The target is an arginyl tRNA synthetase N-terminal domain-containing protein from Flavobacteriaceae, and the sequence may cover just one of its domains.

Target: MRNLQEILKQHTQKAVEQLFSVQLENIELQQTKKEFEGDITIVIFPMLRQIKGNPEQIGQQIGTFLQENVKEVESFNVIKGFLNFSNFGFLLH

Starting nanobody, numbered sequentially: QVQLVETGGGLVQPGGSLRLSCAASGFTINPFLRGWARQVPGKGLEWVSYIDDDGSTWYQDSVKGRFTISRDNAKSTVYLQMNSLKPEDTAVYYCATVSEDYYYPLTGLSWGQGTQVTVSS

Modelled complex:
């Protein structure tokens, strides 16, 4: 059985390689803060060492890629450099 | 906890210049990214520029060539030189720092109180 965090990390590396031609070394995942919508968060700020750009636009591009390619991702939002995901996998929690 | 104080805002005519300063104090050891965002009246917050700990910079397209970010690590200060100012640059400017404190990821993003920049005849 696949871990949702592992799935998100793997597909985020793919997204970044395809979108920005960069191989990320570090992908930070967190539980989404209560004040935001979502269950799992990818933090964009560490990526800015390797991808210079608008944090909100970077997050939007990655989120769109994952929503299109990862069935477990139901929806996403980007707030202040945090990419938040809601996904079907959490129905079992 | 880091405290950030912005200075250098004010009223300026179109085409003028301002230099913003952001001094950091507190217990934060070393932020890896420092920058500026602005709150345009009636709109959301947008990032303007940032500089990372190796000196690499980023600017949003609307300010490229007009704004220059710099830092003085010995003084824990980041600067934004704003030239050729336009009325659309009118905003409250906030400095921000991001640290790598893994125990407090959202607290690793710290904001100042803001400084008003008004570009008007």

All structures and outcomes here are computed, and none has been confirmed by experiment.

## Design 1: L33F/W58Y

Predicted binding by the L33F/W58Y variant trails that of the starting nanobody, the first baseline. In the binder, L33 of CDR1 rests against target L48, and W58 of CDR2 covers target G53 and N54. The variant cannot be placed reliably, so its new contacts are unknown.

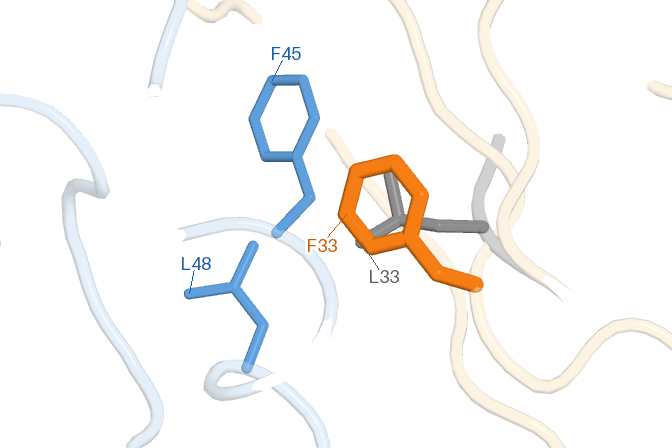
L33F near target F45 and L48, with the old side chain gray, the new one orange and target residues blue. Each close-up shows one of several predicted models, with close polar atoms joined by dashes; the discussion ignores those that don't recur across predictions.

## Design 2: W58Y

Per the model, W58Y alone moves binding downward. The pose is again uncertain, but tryptophan's broad ring plausibly covers the exposed backbone at target G53 better than a smaller side chain can.

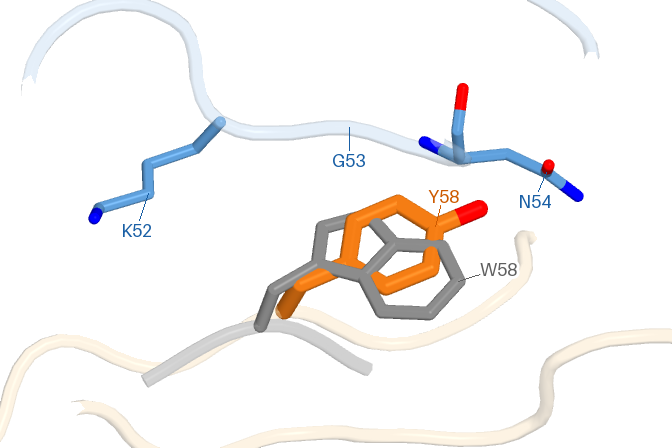
W58Y beside target K52, G53 and N54.

## Design 3: F32Y/W58H/Y102F

For this binder, F32Y/W58H/Y102F is predicted to hinder binding severely. In the baseline, F32 of CDR1 nestles against target F45, P46 and R49, and Y102 of CDR3 meets target E28. The substitutions add a hydroxyl at 32, shrink the ring at 58 and remove a hydroxyl at 102. No dependable pose emerges, and their effects cannot be separated.

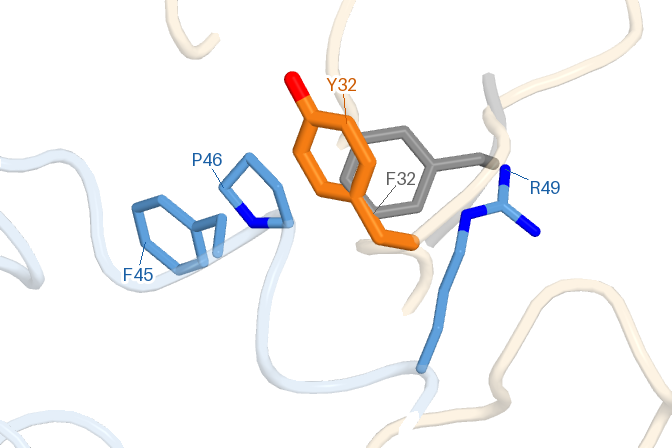
F32Y overlaid on the baseline pose, near target F45, P46 and R49.

## Design 4: Y50F/L106I

The Y50F/L106I change decreases the binder's predicted affinity. Y50 of CDR2 lies against target L48, K52 and P55 and hydrogen-bonds to the backbone of G53, while L106 of CDR3 touches target K33 and F82. Phenylalanine lacks the hydroxyl for that bond, a possible cost, though the variant's placement is unresolved.

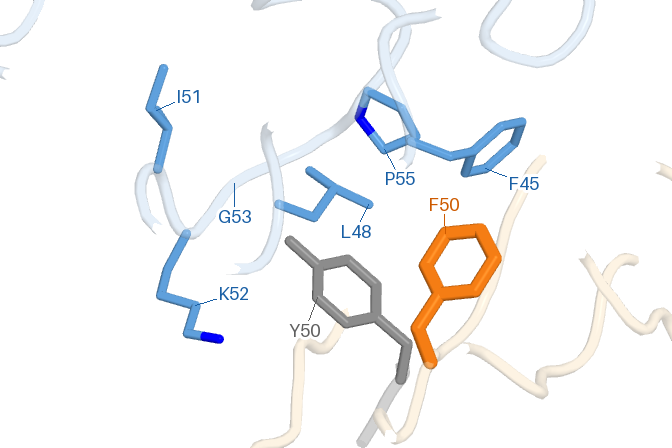
Y50F among target L48, K52, G53 and P55.

## Design 5: Y50N/D53E/E100R

Relative to the baseline, Y50N/D53E/E100R sharply lowers modelled affinity. Binder D53 and E100 both start in salt bridges with target R49. D53E keeps its charge, E100R reverses it, and Y50N removes a ring. Charge repulsion and lost packing are both plausible, but there is no trustworthy structure to check.

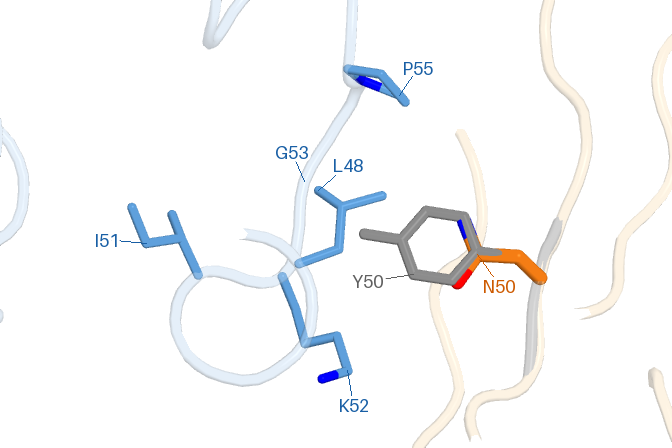
Y50N overlaid on the baseline pose, near target L48, G53 and P55.

## Design 6: W58D

Here W58D is examined, and predicted binding is diminished by it. The new contacts are uncertain. Like tyrosine, aspartate offers less surface to target G53 and N54, which again suggests that tryptophan's size matters.

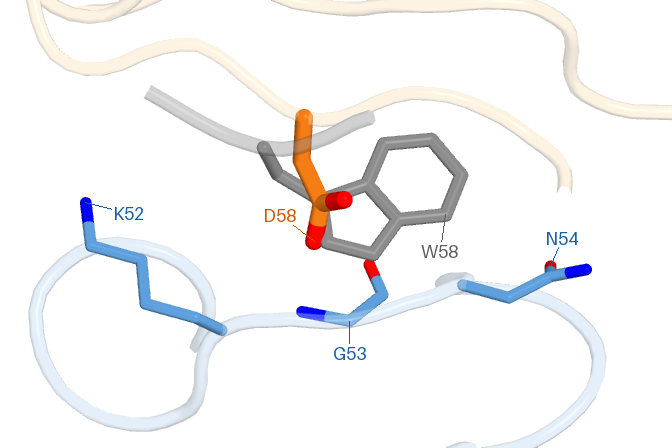
W58D beside target K52, G53 and N54.

## Design 7: Y50H/Y102R

The Y50H/Y102R variant falls behind the baseline in computed binding. Histidine is shorter and more polar than the tyrosine that reaches target G53. Arginine at binder position 102 could in principle pair with target E28, but the model settles on no pose that would show it.

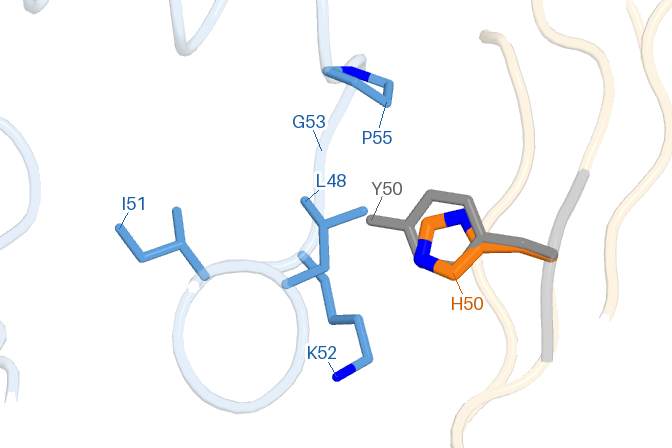
Y50H overlaid on the baseline pose, near target L48, G53 and P55.

## Design 8: Y104R/P105R/L106I

After Y104R/P105R/L106I in CDR3, the model moves binding upward. Binder position 106 trades target K33 and F82 for E28, V43 and P46, and its backbone hydrogen-bonds to E28. R105 only grazes target E28, whereas the proline lay against Q30. R104 replaces a tyrosine with no lasting contact and sits near target R49, an unfavorable pairing of like charges.

Removing proline may let the loop settle differently, but no substitution can be credited alone. All three are carried forward as the new baseline.

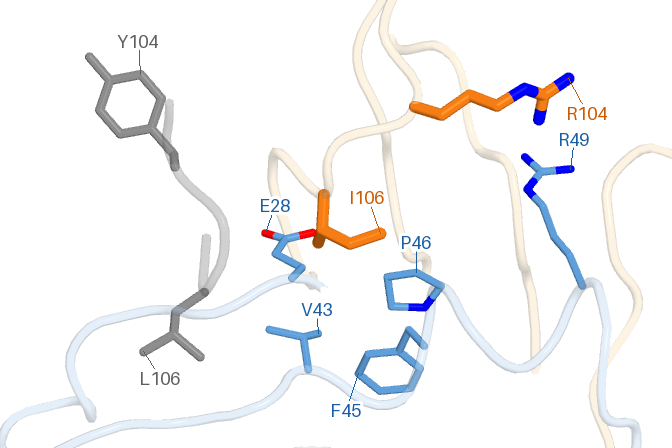
L106I and Y104R near target E28, V43, P46 and R49, with the old binder overlaid on the new pose.

## Design 9: G108L

G108L is expected to help binding. Neither glycine nor leucine at this CDR3 position keeps in contact with the target. Elsewhere, binder R104 no longer crowds target R49, but E100 loses its salt bridge to R49 and I106 its backbone bond to target E28. These contacts do not clearly explain the gain, and leucine may act by restricting the loop's shape. G108L joins the baseline.

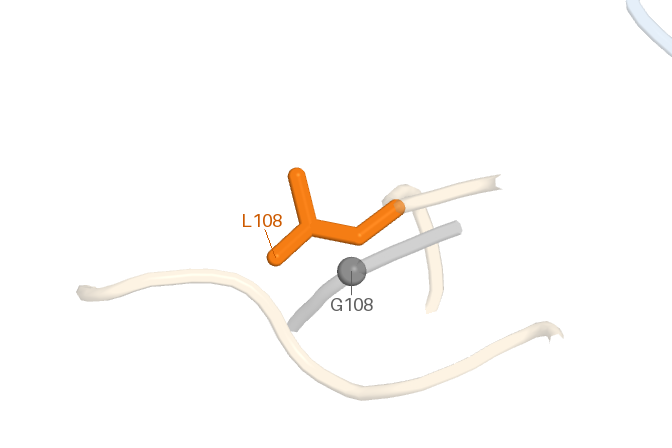
G108L, with no target residue near enough to draw.

## Design 10: Y50F/L109I

Within the binder, Y50F/L109I decreases predicted affinity. F50 contacts target F45, L48 and P55 but loses the bond to G53. In CDR3, I109 keeps target F45 and exchanges K80 for F82. Binder T107 gains hydrogen bonds to target E28 without rescuing the design. The missing hydroxyl is a suspect, although Y50F is not isolated.

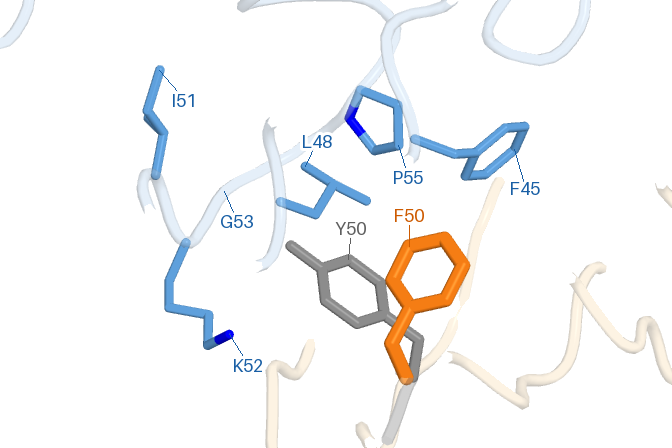
Y50F among target F45, L48, G53 and P55.

## Design 11: L33S/I106F/T107V

Against the baseline, L33S/I106F/T107V lowers computed affinity. Binder position 33 goes from brushing target L48 to touching F45, and 106 shifts from target P46 to Q30. Position 107, formerly against target E28 and Q30, now meets V43 and P46 and bonds to Q30 through its backbone. With so much rearranged, the contacts single out no cause.

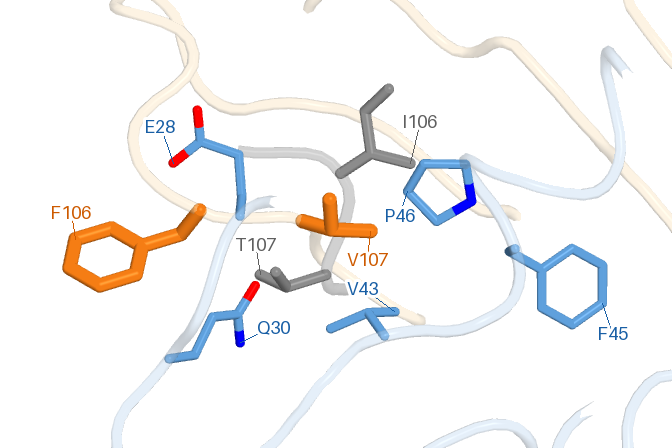
T107V and I106F near target E28, Q30, V43 and P46.

## Design 12: S56V/I106L

With S56V/I106L, predicted binding is essentially unaffected. In CDR2, V56 makes fuller contact with target K52 than serine does, while L106 moves from target P46 to Q30. Binder T107 gains hydrogen bonds to target E28 as R105 leaves it. The changes may offset one another, and the baseline stays.

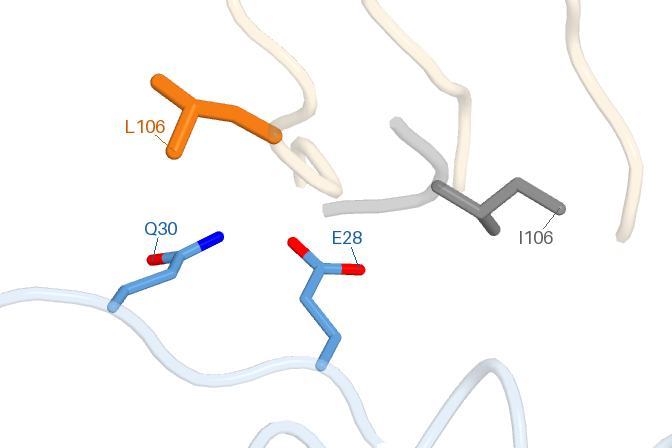
I106L near target E28 and Q30, with the old binder overlaid on the new pose.

## Design 13: F32Y/W58Y/R105S

Predicted binding by F32Y/W58Y/R105S falls far short of the baseline. The substitutions alter the binder's rings against target F45, P46 and R49 and against K52, G53 and N54, and remove the arginine beside target E28. No reliable pose results. Both designs containing F32Y fare very poorly, but both also replace W58.

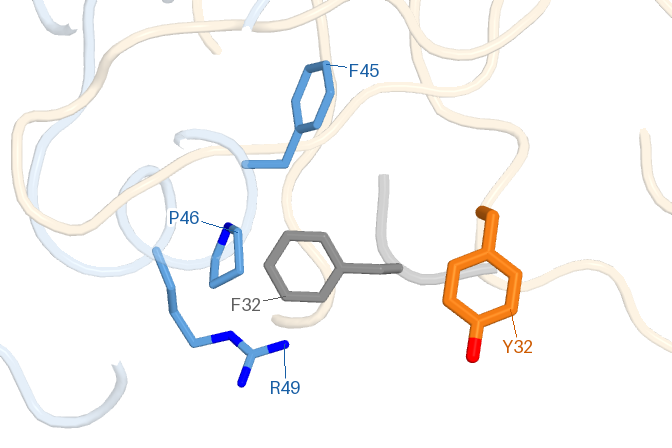
F32Y overlaid on the baseline pose, near target F45, P46 and R49.

## Design 14: Y50L

The model puts binding lower after Y50L. Leucine retains target P55 but loses L48, K52 and the hydrogen bond to G53. Hydrophobic character alone seems unable to replace tyrosine's reach and hydroxyl.

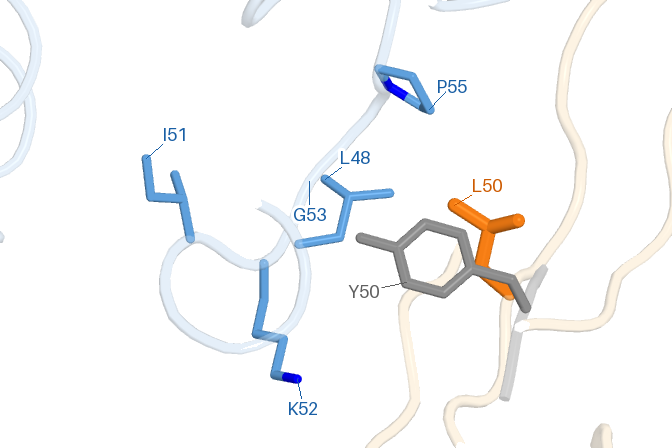
Y50L among target L48, K52, G53 and P55.

## Design 15: Y50D

For this binder, Y50D greatly hinders predicted binding. The variant has no convincing placement. A short, charged side chain probably suits the nonpolar surface of target L48 and P55 poorly, even with K52 nearby.

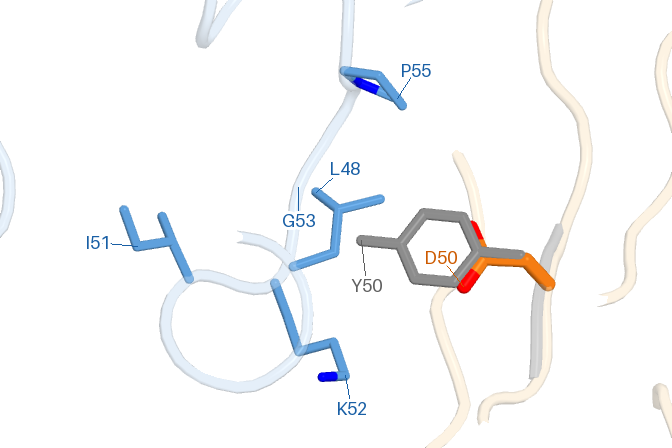
Y50D overlaid on the baseline pose, near target L48, K52 and P55.

## Design 16: D52L/I106F

The D52L/I106F change increases modelled affinity. Binder position 52 in CDR2 gives up a salt bridge with target K52 and instead rests against that lysine, whose long hydrocarbon stem can suit leucine. F106 leaves target P46 and only skims E28 and Q30. Binder E100 regains its salt bridge to target R49, R104 returns near that same arginine, and the T107 backbone bonds to target E28.

The gain could come from either substitution or from these shifts. Both substitutions enter the baseline.

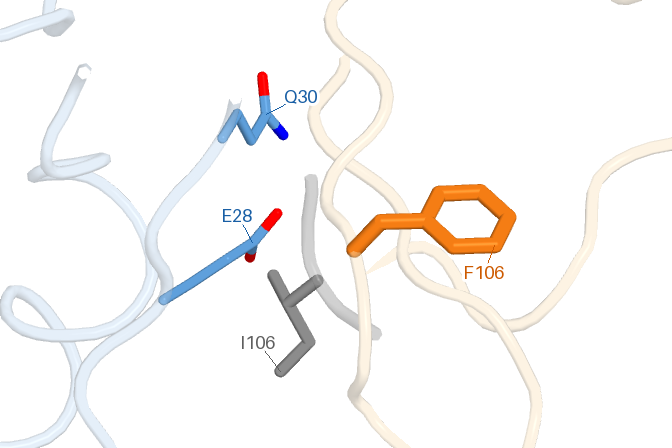
I106F near target E28 and Q30, with the old binder overlaid on the new pose.

## Design 17: S56A/V98M

Compared with this baseline, S56A/V98M lowers predicted affinity. Alanine cannot keep the hydrogen bond from binder S56 to target K52, while M98 in CDR3 contacts target F45 as valine does. The binder's E100 salt bridge and T107 backbone bond also disappear, so lost polar contacts may outweigh the packing gained elsewhere.

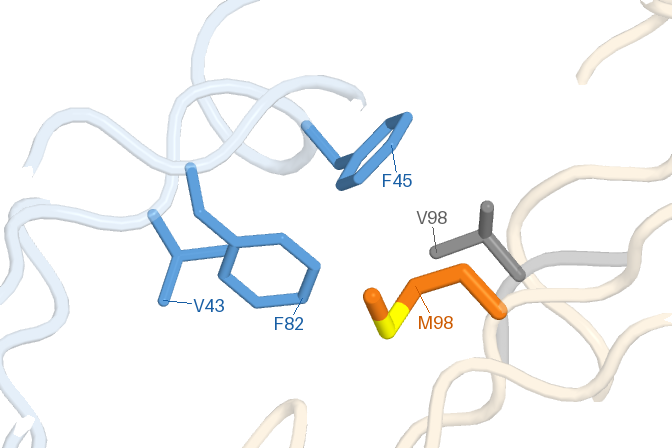
V98M near target V43, F45 and F82.

## Design 18: V98S/R105Q/F106Y

V98S/R105Q/F106Y diminishes computed binding. Binder S98 loses contact with target F45, Q105 stays at the fringe of target E28, and Y106 settles against target Q30. The E100 salt bridge is lost too. Withdrawing a nonpolar side chain from F45 is a plausible cause, though not an isolated one.

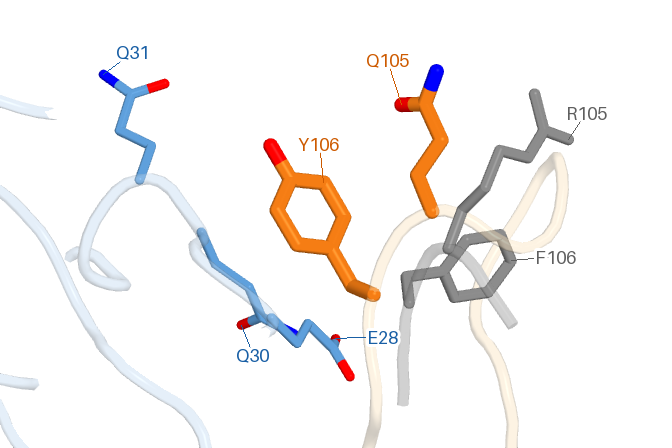
F106Y and R105Q near target E28, Q30 and Q31.

## Design 19: Y50S

Modelled binding by the Y50S variant trails the baseline by a wide margin. Serine loses the tyrosine's contacts with target L48, P55 and G53, and the binder's E100 salt bridge and T107 backbone bond vanish as well. A hydroxyl apparently achieves little here without the ring that fills the space and positions it.

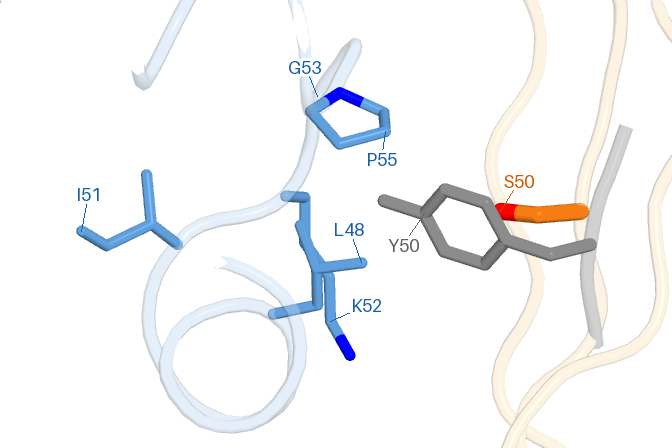
Y50S among target L48, K52, G53 and P55.

## What the predictions favor

The best design overall is design 16, which carries D52L/Y104R/P105R/L106F/G108L relative to the start. Its predicted binding is far better than the starting nanobody's, and its interface is modelled with moderate confidence.

Final sequence: QVQLVETGGGLVQPGGSLRLSCAASGFTINPFLRGWARQVPGKGLEWVSYILDDGSTWYQDSVKGRFTISRDNAKSTVYLQMNSLKPEDTAVYYCATVSEDYYRRFTLLSWGQGTQVTVSS

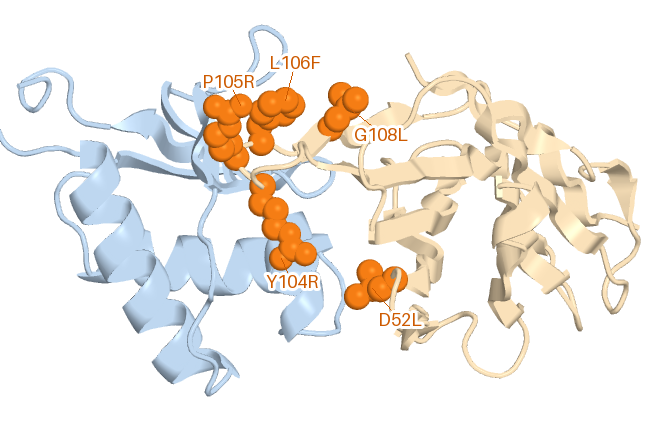
The final complex, with the target pale blue, the binder pale orange and side chains that differ from the start as orange spheres.

The predictions favor nonpolar cover around target F45, supplied by binder F32, W47, V98 and L109. Binder framework residues L45 and W111 extend the interface to target K80. The clearest preferences are in CDR2: tyrosine at 50, spanning target L48 and P55 and bonding to the G53 backbone, and tryptophan at 58, over target G53 and N54. Every design that replaces either is predicted to bind worse.

The polar contacts of the final model pair binder S56 with target K52, E100 with target R49, T107 with target E28, and the R104 backbone with target N26. Salt bridges appear negotiable, since some improved designs give one up, and leucine at binder position 52 is accommodated against target K52. CDR3 positions 104 to 108 offer the most room for change, with leucine at 108 the only substitution shown to help on its own, apparently indirectly.

The predictions argue against small polar or charged residues at binder position 50 and smaller side chains at 58. More tentatively, because these appear only in combination, they disfavor polar substitutions at 32 and 98 and a positive charge at 100.